Researcher: The target is internalin from Flavobacteriaceae: MVIDYPLYFTPNSDGYNDTWNIYSIDTQPDAIIYIFDRYGRLLKQLNPKGKGWDGTYNGNLMPTNDYWFTVEYREPKTNERKIMKAHFTLKR

The starting nanobody, numbered sequentially like the target, is: DVQLVESGGGLVQAGGSLRLSCAASGFTGRVVVAYWGRQAPGKGREWVSGIIILIDFTAYASSVKGRFTISRDNAKNTLYLQMNNLKPEDTALYYCARREGGDGDTDSDPITHWGQGTQVTVSS

The two are predicted to dock like this:
């Protein structure tokens, strides 16, 4: 399975790219998604079927920067749990 | 009930080394991140170093990079901070923290557990 995701998003409330989630991850309802800042601090856990991350933490706007995610998912062919890490950009 | 207990602090001369330990007990949930922070007198908390447990990814604040090394021993459920080439500006109360993931059924904010801290004092 190929994990595909947006390389950036722009949470500025214009109705476009205001949230971030992994593409088509709702087909994996048991997937576990964590969002981290550049220091590896955990900011949010996303539900695969949820709205995605709006770029906030404790009510505060997170700054323009690179952020990281991990996703734990099930490989459909082998039924094996796998973990992937990658980064993306929050741009304001 | 999660308990985090730091040890290994003390008084050391500049240029010296210390190794801090953080023993964890009482975890029944999934721990996602463990980290060290510090607080100097009259100042706010500063993040020092962290590790993403699931992928063994480590990161450091620029002020300590190259001098401090975070590590862990899964069998002992213990987090370490090796501090080398210590400077007087490293003087602080050092504490560990662990962050658990929330309920996987909804988007959620993570839960943080804190230790009480261990004092590190670096004399010039």
């Amino acid at each position: 399975m190929v994990i595909d995701y947006p390389l950036y998003f722009t949470p500025n409330s214009d109705g476009y790219n205001d949230t971030w989630n992994i593409y088509s991850i709702d087909t994996q309802p048991d997937a576990i998604i964590y969002i981290f800042d550049r220091y590896g601090r955990l900011l949010k856990q996303l539900n695969p079927k949820g709205k995605g991350w709006d770029g906030t933490y404790n009510g505060n706007l997170m700054p323009t920067n690179d952020y990281w995610f991990t996703v734990e998912y099930r490989e459909p062919k082998t039924n094996e749990r796998k973990i992937m890490k990658a980064h993306f950009t929050l741009k304001r | 009930d999660v308990q985090l207990v730091e040890s290994g602090g003390g008084l050391v001369q500049a240029g010296g080394s210390l190794r801090l330990s953080c023993a964890a007990s009482g975890f029944t949930g999934r721990v996602v991140v463990a980290y060290w922070g510090r607080q100097a007198p009259g100042k706010g908390r500063e993040w020092v170093s962290g590790i993403i447990i699931l992928i063994d990814f480590t990161a450091y604040a620029s002020s300590v990079k190259g001098r401090f090394t975070i590590s862990r021993d899964n069998a002992k459920n213990t987090l370490y901070l090796q501090m080398n080439n210590l400077k007087p500006e490293d003087t602080a109360l050092y504490y560990c923290a662990r962050r658990e993931g929330g309920d996987g059924d909804t988007d959620s904010d993570p839960i943080t557990h804190w230790g009480q801290g261990t004092q590190v004092t670096v004399s010039s």

Modeller: All structures and binding effects here are computed from modelled interfaces, not measured.

Researcher: Binder R30 forms a salt bridge with target E72, and binder V33 rests on target F36. Could R30->K with V33->W boost predicted binding?

Modeller: No, it likely reduces binding. No reliable pose emerges, so contacts cannot explain the loss.

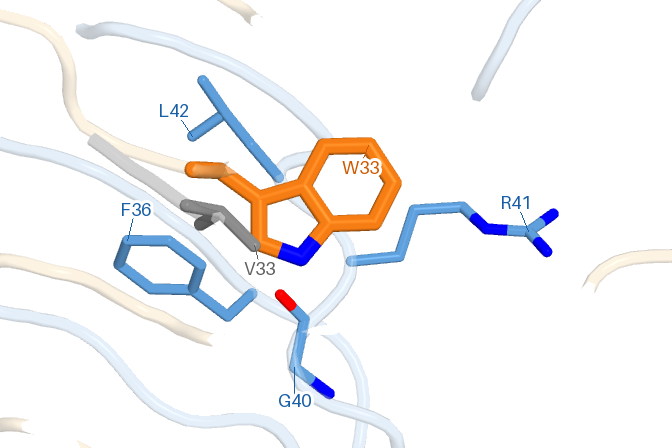
V33->W, with the old side chain gray, the new one orange, and target F36, G40, R41 and L42 blue. Throughout, dashed lines are the polar contacts of just the one model drawn; some don't hold up in repeat predictions, and the text doesn't count them.

Researcher: Binder R99 touches target L42 and Y57, hydrogen-bonding to Y57 and the L42 backbone. Tell me what R99->M does to predicted affinity.

Modeller: It raises it greatly, making this mutant the current lead. Methionine gives up both hydrogen bonds and lies against target R41 and L42. Removing a positive charge beside R41 may be what helps.

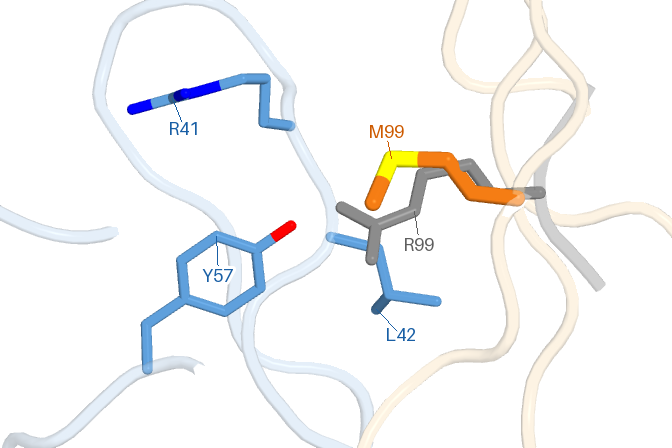
R99->M beside target R41, L42 and Y57.

Researcher: Binder V32 contacts target Y34, F36 and L42, while binder I52 contacts target F36 and G40. Is V32->F with I52->L an improvement?

Modeller: No, a large predicted regression, without a trustworthy pose. Either new shape might fit poorly around target F36.

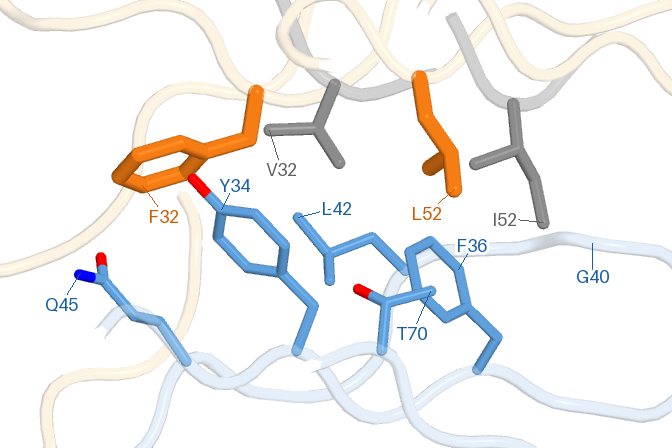
V32->F and I52->L near target Y34, F36, G40 and L42.

Researcher: Should I expect I52->W with M99->E, replacing residues that touch target F36 and G40, and R41 and L42, respectively, to leave binding intact?

Modeller: Expect a change, much for the worse. Tryptophan keeps both contacts and hydrogen-bonds to the target G40 backbone. Glutamate bonds to the L42 backbone but leaves R41. Added bulk or a partly buried charge could outweigh those bonds.

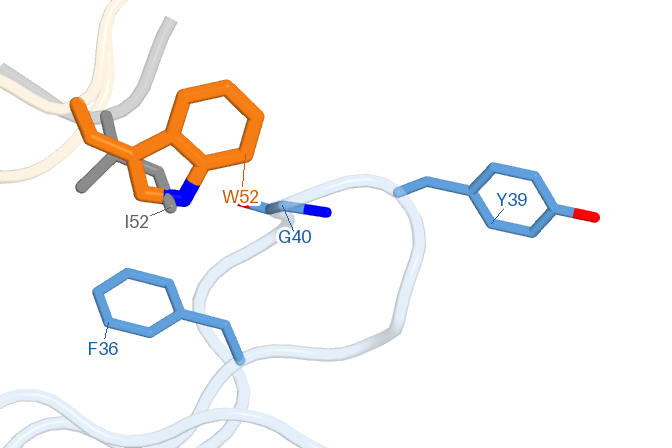
I52->W beside target F36, Y39 and G40.

Researcher: Binder S108 pairs backbones with target Q45, and binder P110 sits against target L42, L43 and Y57. Should S108->H with P110->W bind worse than the current lead?

Modeller: Yes, far worse in the prediction. The pose is uncertain, though tryptophan may be too large for proline's place.

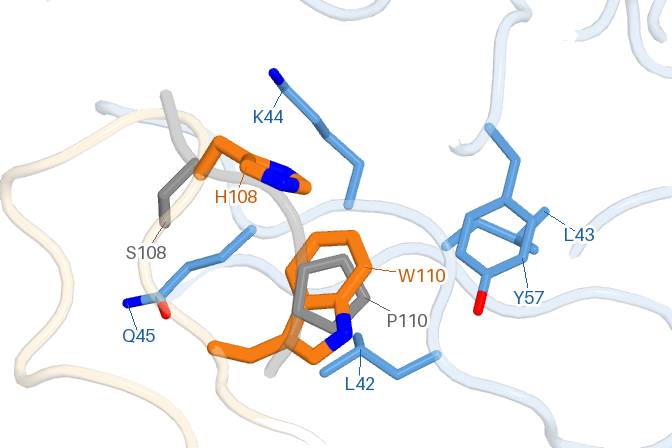
S108->H and P110->W near target L42, L43, Q45 and Y57.

Researcher: Binder G101 grazes target Y34, L42 and Q45, and the binder's G102 backbone bonds to Q45. Could G101->D with G102->A boost binding?

Modeller: No, binding is predicted to fall. Aspartate hydrogen-bonds to target Y34 and contacts Q45, and alanine keeps the backbone bond, but binder G104 loses its bond to target N47. The loop may need glycine's flexibility.

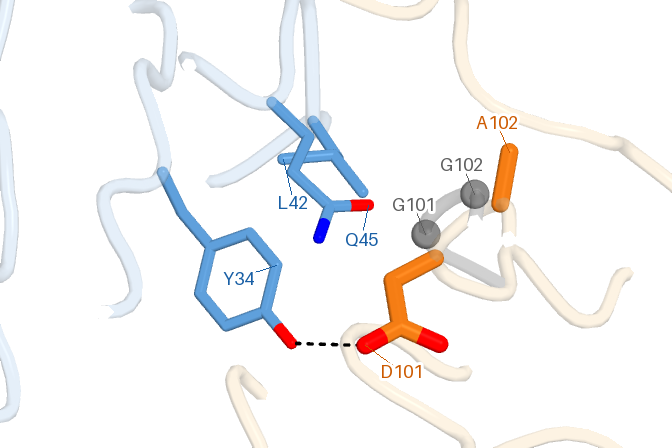
G101->D and G102->A near target Y34, L42 and Q45.

Researcher: Binder M99 touches target R41 and L42, and the binder's D105 backbone bonds to target N47. What does M99->Q with D105->S do to affinity?

Modeller: It raises predicted affinity, and both mutations join the current lead. Glutamine contacts target L42 and bonds to its backbone, serine keeps the N47 bond, and binder W47 gains contact with target R41. An uncharged hydrogen-bonding group plausibly suits position 99, but either mutation could be responsible.

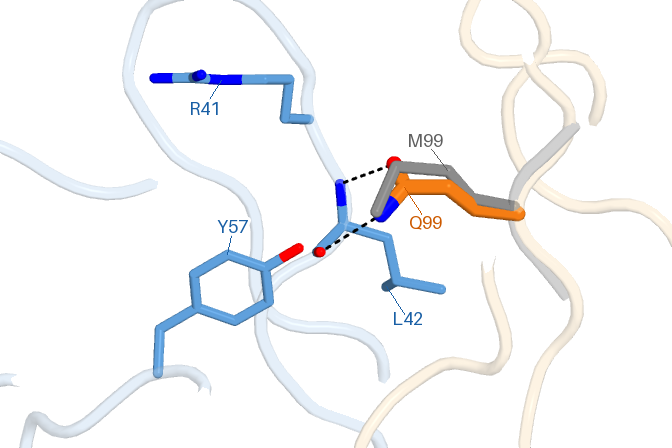
M99->Q beside target R41, L42 and Y57.

Researcher: Binder V32 nestles among target Y34, F36 and L42, while binder E100 only brushes L42. Does V32->T with E100->K improve binding?

Modeller: No, the modelled regression is large. Both keep similar contacts, while binder D107 loses target G50. The contacts explain little, though a hydroxyl among hydrophobic groups or the charge reversal could be costly.

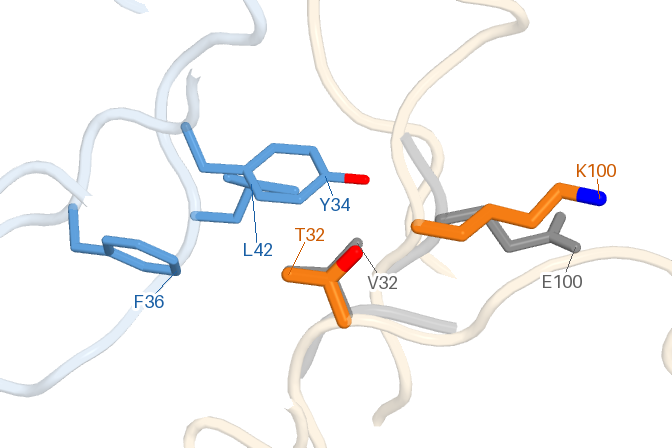
V32->T and E100->K near target Y34, F36 and L42.

Researcher: Binder Q99 and S108 bond to the backbones of target L42 and Q45, respectively. Should Q99->K with S108->D preserve binding or change it?

Modeller: It is expected to worsen sharply. Both bonds survive and lysine adds one to target Y57, but binder R30 and D107 lose bonds to target Y34 and K51. Restoring positive charge near target R41 may contribute.

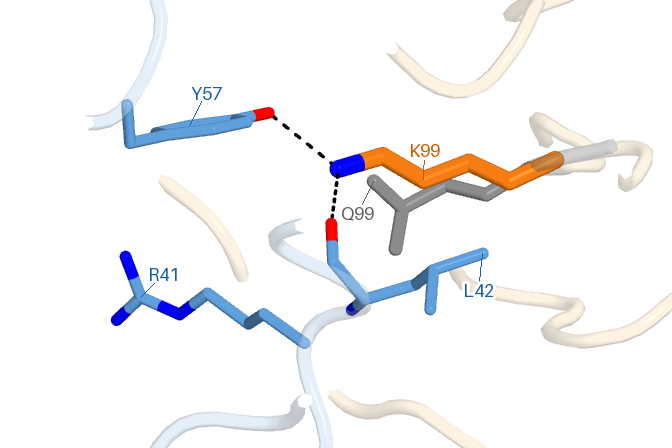
Q99->K beside target R41, L42 and Y57.

Researcher: Binder I52 lies against target F36 and G40. Should I52->N bind worse than the current lead?

Modeller: Yes, it is predicted to. Asparagine still touches F36 and bonds to the G40 backbone, which apparently does not repay the loss of isoleucine's hydrophobic surface.

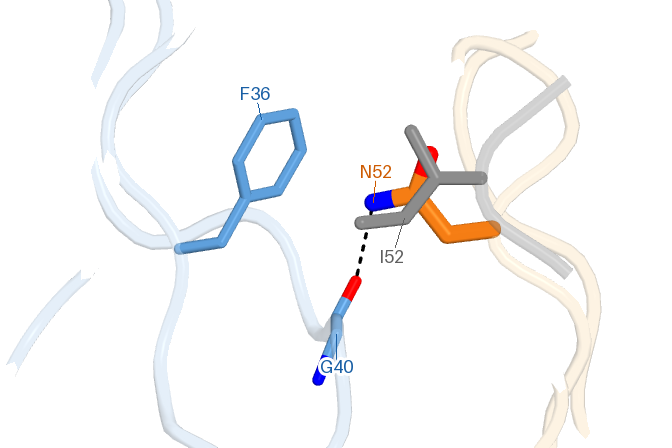
I52->N beside target F36 and G40.

Researcher: Binder G104 bonds through its backbone to target N47. Could G104->P strengthen binding?

Modeller: No, predicted binding stays level. That bond persists, although binder R30 loses its bond to target Y34. This part of the loop seems to accept proline's rigidity.

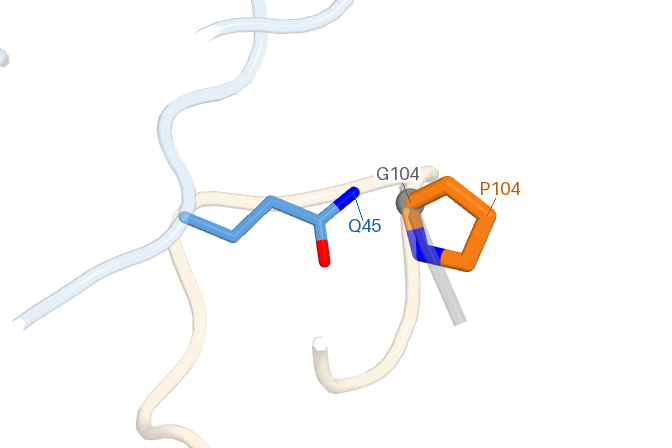
G104->P near target Q45.

Researcher: Binder Q99 bonds to the target L42 backbone, and binder G104 to target N47. Tell me what Q99->F with G104->S does to affinity.

Modeller: It lowers computed affinity greatly. Serine keeps its bond, while phenylalanine touches L42 without one. Binder W47 and P110 lose contact with target R41 and Y57, respectively, so the rigid ring may disturb its neighbours, though serine could share the blame.

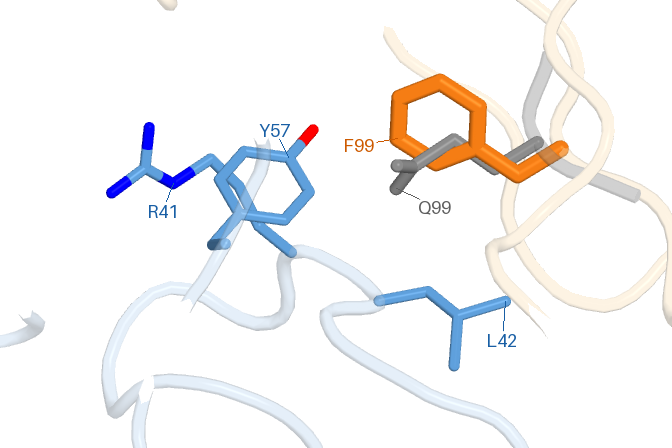
Q99->F beside target R41, L42 and Y57.

Researcher: Binder V33 contacts target F36, and binder L54 contacts target E72 and I83. Does V33->L with L54->K represent an improvement?

Modeller: No, a steep predicted regression. Lysine keeps I83 and forms a salt bridge with E72, but leucine shifts from F36 to target G40 and R41, which binder I52 and W47 stop touching. Disrupted packing may outweigh the new charge pair.

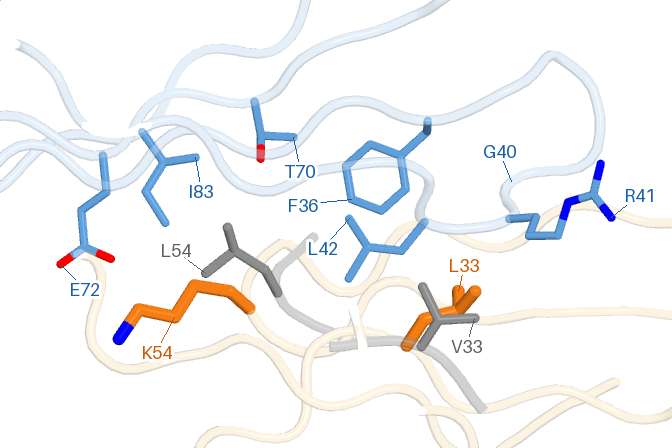
V33->L and L54->K near target F36, G40, R41, E72 and I83.

Researcher: Binder G104 bonds to target N47, and binder T106 skims target Q45 and N47. Should I expect G104->P with T106->V to change binding?

Modeller: Expect it to stay intact. Those contacts remain, and binder R30 again loses its bond to target Y34. Proline alone is neutral, so valine seems to matter little, probably because it hardly meets the target.

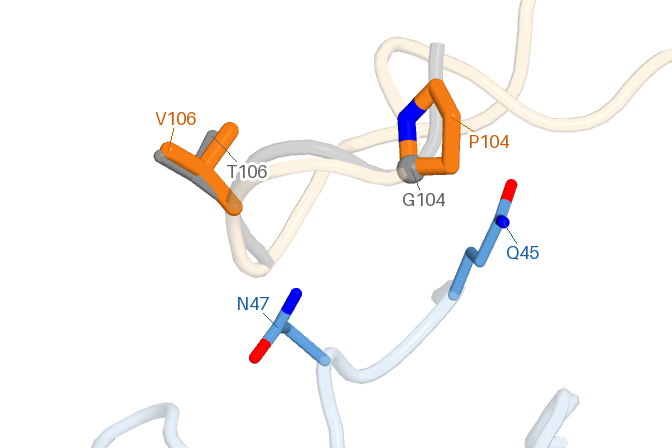
G104->P and T106->V near target Q45 and N47.

Researcher: Binder G101 makes only glancing contact with target Y34, L42 and Q45. Should G101->R bind worse than the current lead?

Modeller: Yes, modelled binding is weaker. Arginine hydrogen-bonds to target Y34 and pairs with E72, but binder R30 loses those same interactions. The newcomer appears to displace an existing partner.

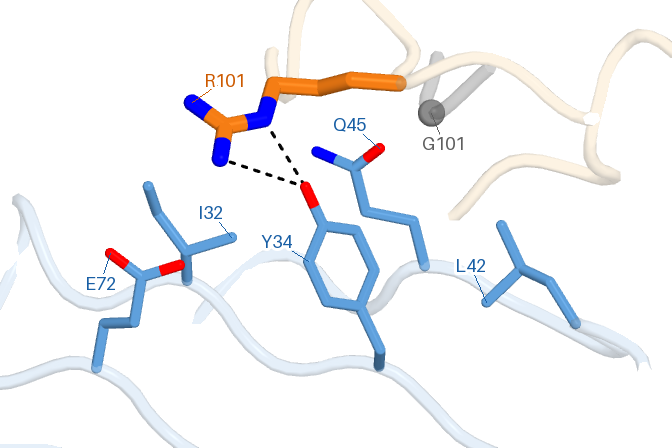
G101->R near target Y34, L42, Q45 and E72.

Researcher: Binder V32 touches target Y34, F36 and L42, and binder A59 scarcely reaches target Y39. Could V32->F with A59->V boost binding?

Modeller: No, predicted binding drops sharply. Valine now rests on Y39, but phenylalanine loses F36, and binder R30, W47 and I55 each lose an interaction. Both mutants carrying V32->F fare badly, suggesting the ring is too large, though neither isolates it.

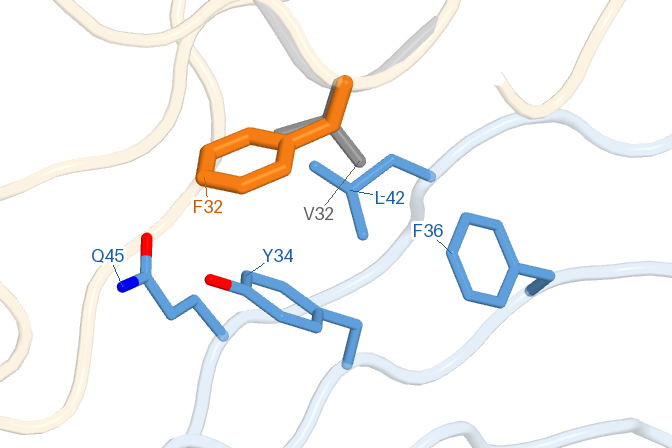
V32->F beside target Y34, F36, L42 and Q45.

Researcher: Binder S108 shares a backbone hydrogen bond with target Q45. What does S108->F do to affinity?

Modeller: It leaves predicted affinity about unchanged. The bond survives, probably because it needs no particular side chain, although binder D107 and P110 lose interactions with target G52 and Y57. This tolerance hints that P110->W is the costlier partner in the S108->H mutant.

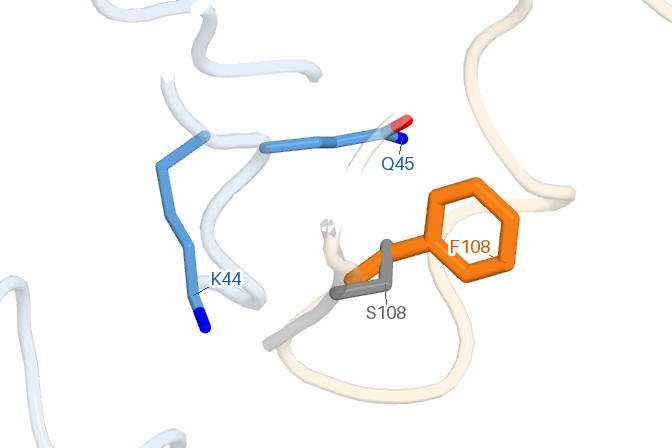
S108->F beside target K44 and Q45.

Researcher: Binder L54 contacts target E72 and I83, and binder F57 just brushes target K85. Is L54->I with F57->D an improvement?

Modeller: Yes, a predicted improvement, and both are kept. Isoleucine settles against target Y34 and T70, binder I55 leaves T70, and aspartate forms a salt bridge with K85. The repacking, the charge pair or both may help.

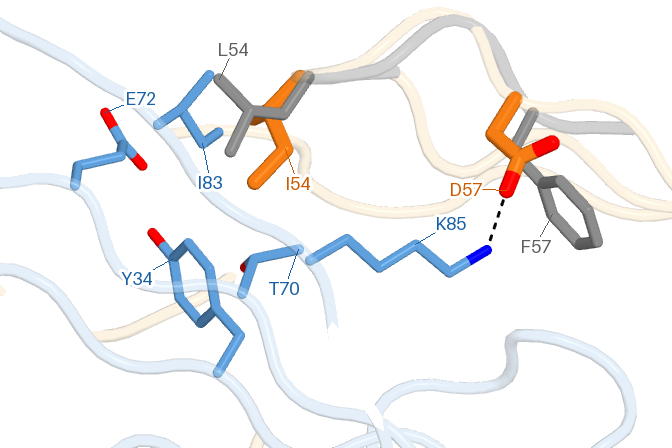
L54->I and F57->D near target Y34, T70, E72, I83 and K85.

Researcher: Which design is best overall?

Modeller: The one carrying L54->I, F57->D, R99->Q and D105->S, which has a confidently modelled interface and is predicted to bind far better than the start: DVQLVESGGGLVQAGGSLRLSCAASGFTGRVVVAYWGRQAPGKGREWVSGIIIIIDDTAYASSVKGRFTISRDNAKNTLYLQMNNLKPEDTALYYCARQEGGDGSTDSDPITHWGQGTQVTVSS

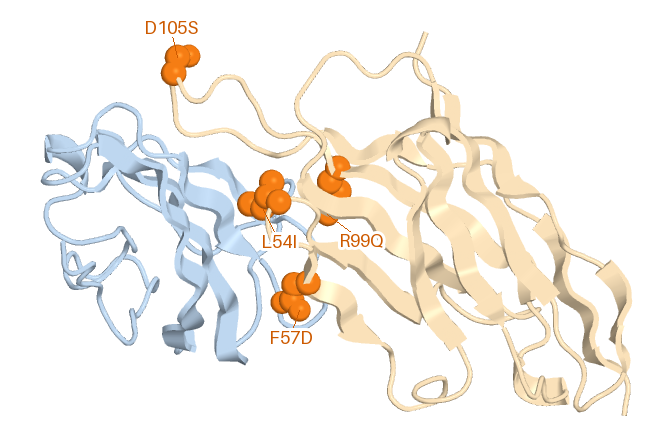
The final complex, with the target pale blue, the binder pale orange and the changed side chains as orange spheres.

Researcher: What does this target want from a binder?

Modeller: The predictions favor compact hydrophobic residues over target Y34, F36, G40 and L42, supplied by binder V32, V33, I52 and I54, with P110 against target L42, L43 and Y57. Binder position 99 does best with a flexible, uncharged side chain such as glutamine or methionine.

Around that patch, binder R30, D57 and D109 pair with target E72, K85 and K44, respectively. The CDR3 backbone bonds to target Q45 and N47, tolerating some substitutions at binder 104, 106 and 108.

The predictions argue against enlarging the hydrophobic residues or making them polar, placing a charge or ring at 99, and replacing binder G101 with a charged residue, though much of that evidence comes from paired mutations. They do not reward a new hydrogen bond or salt bridge that merely displaces a good existing contact.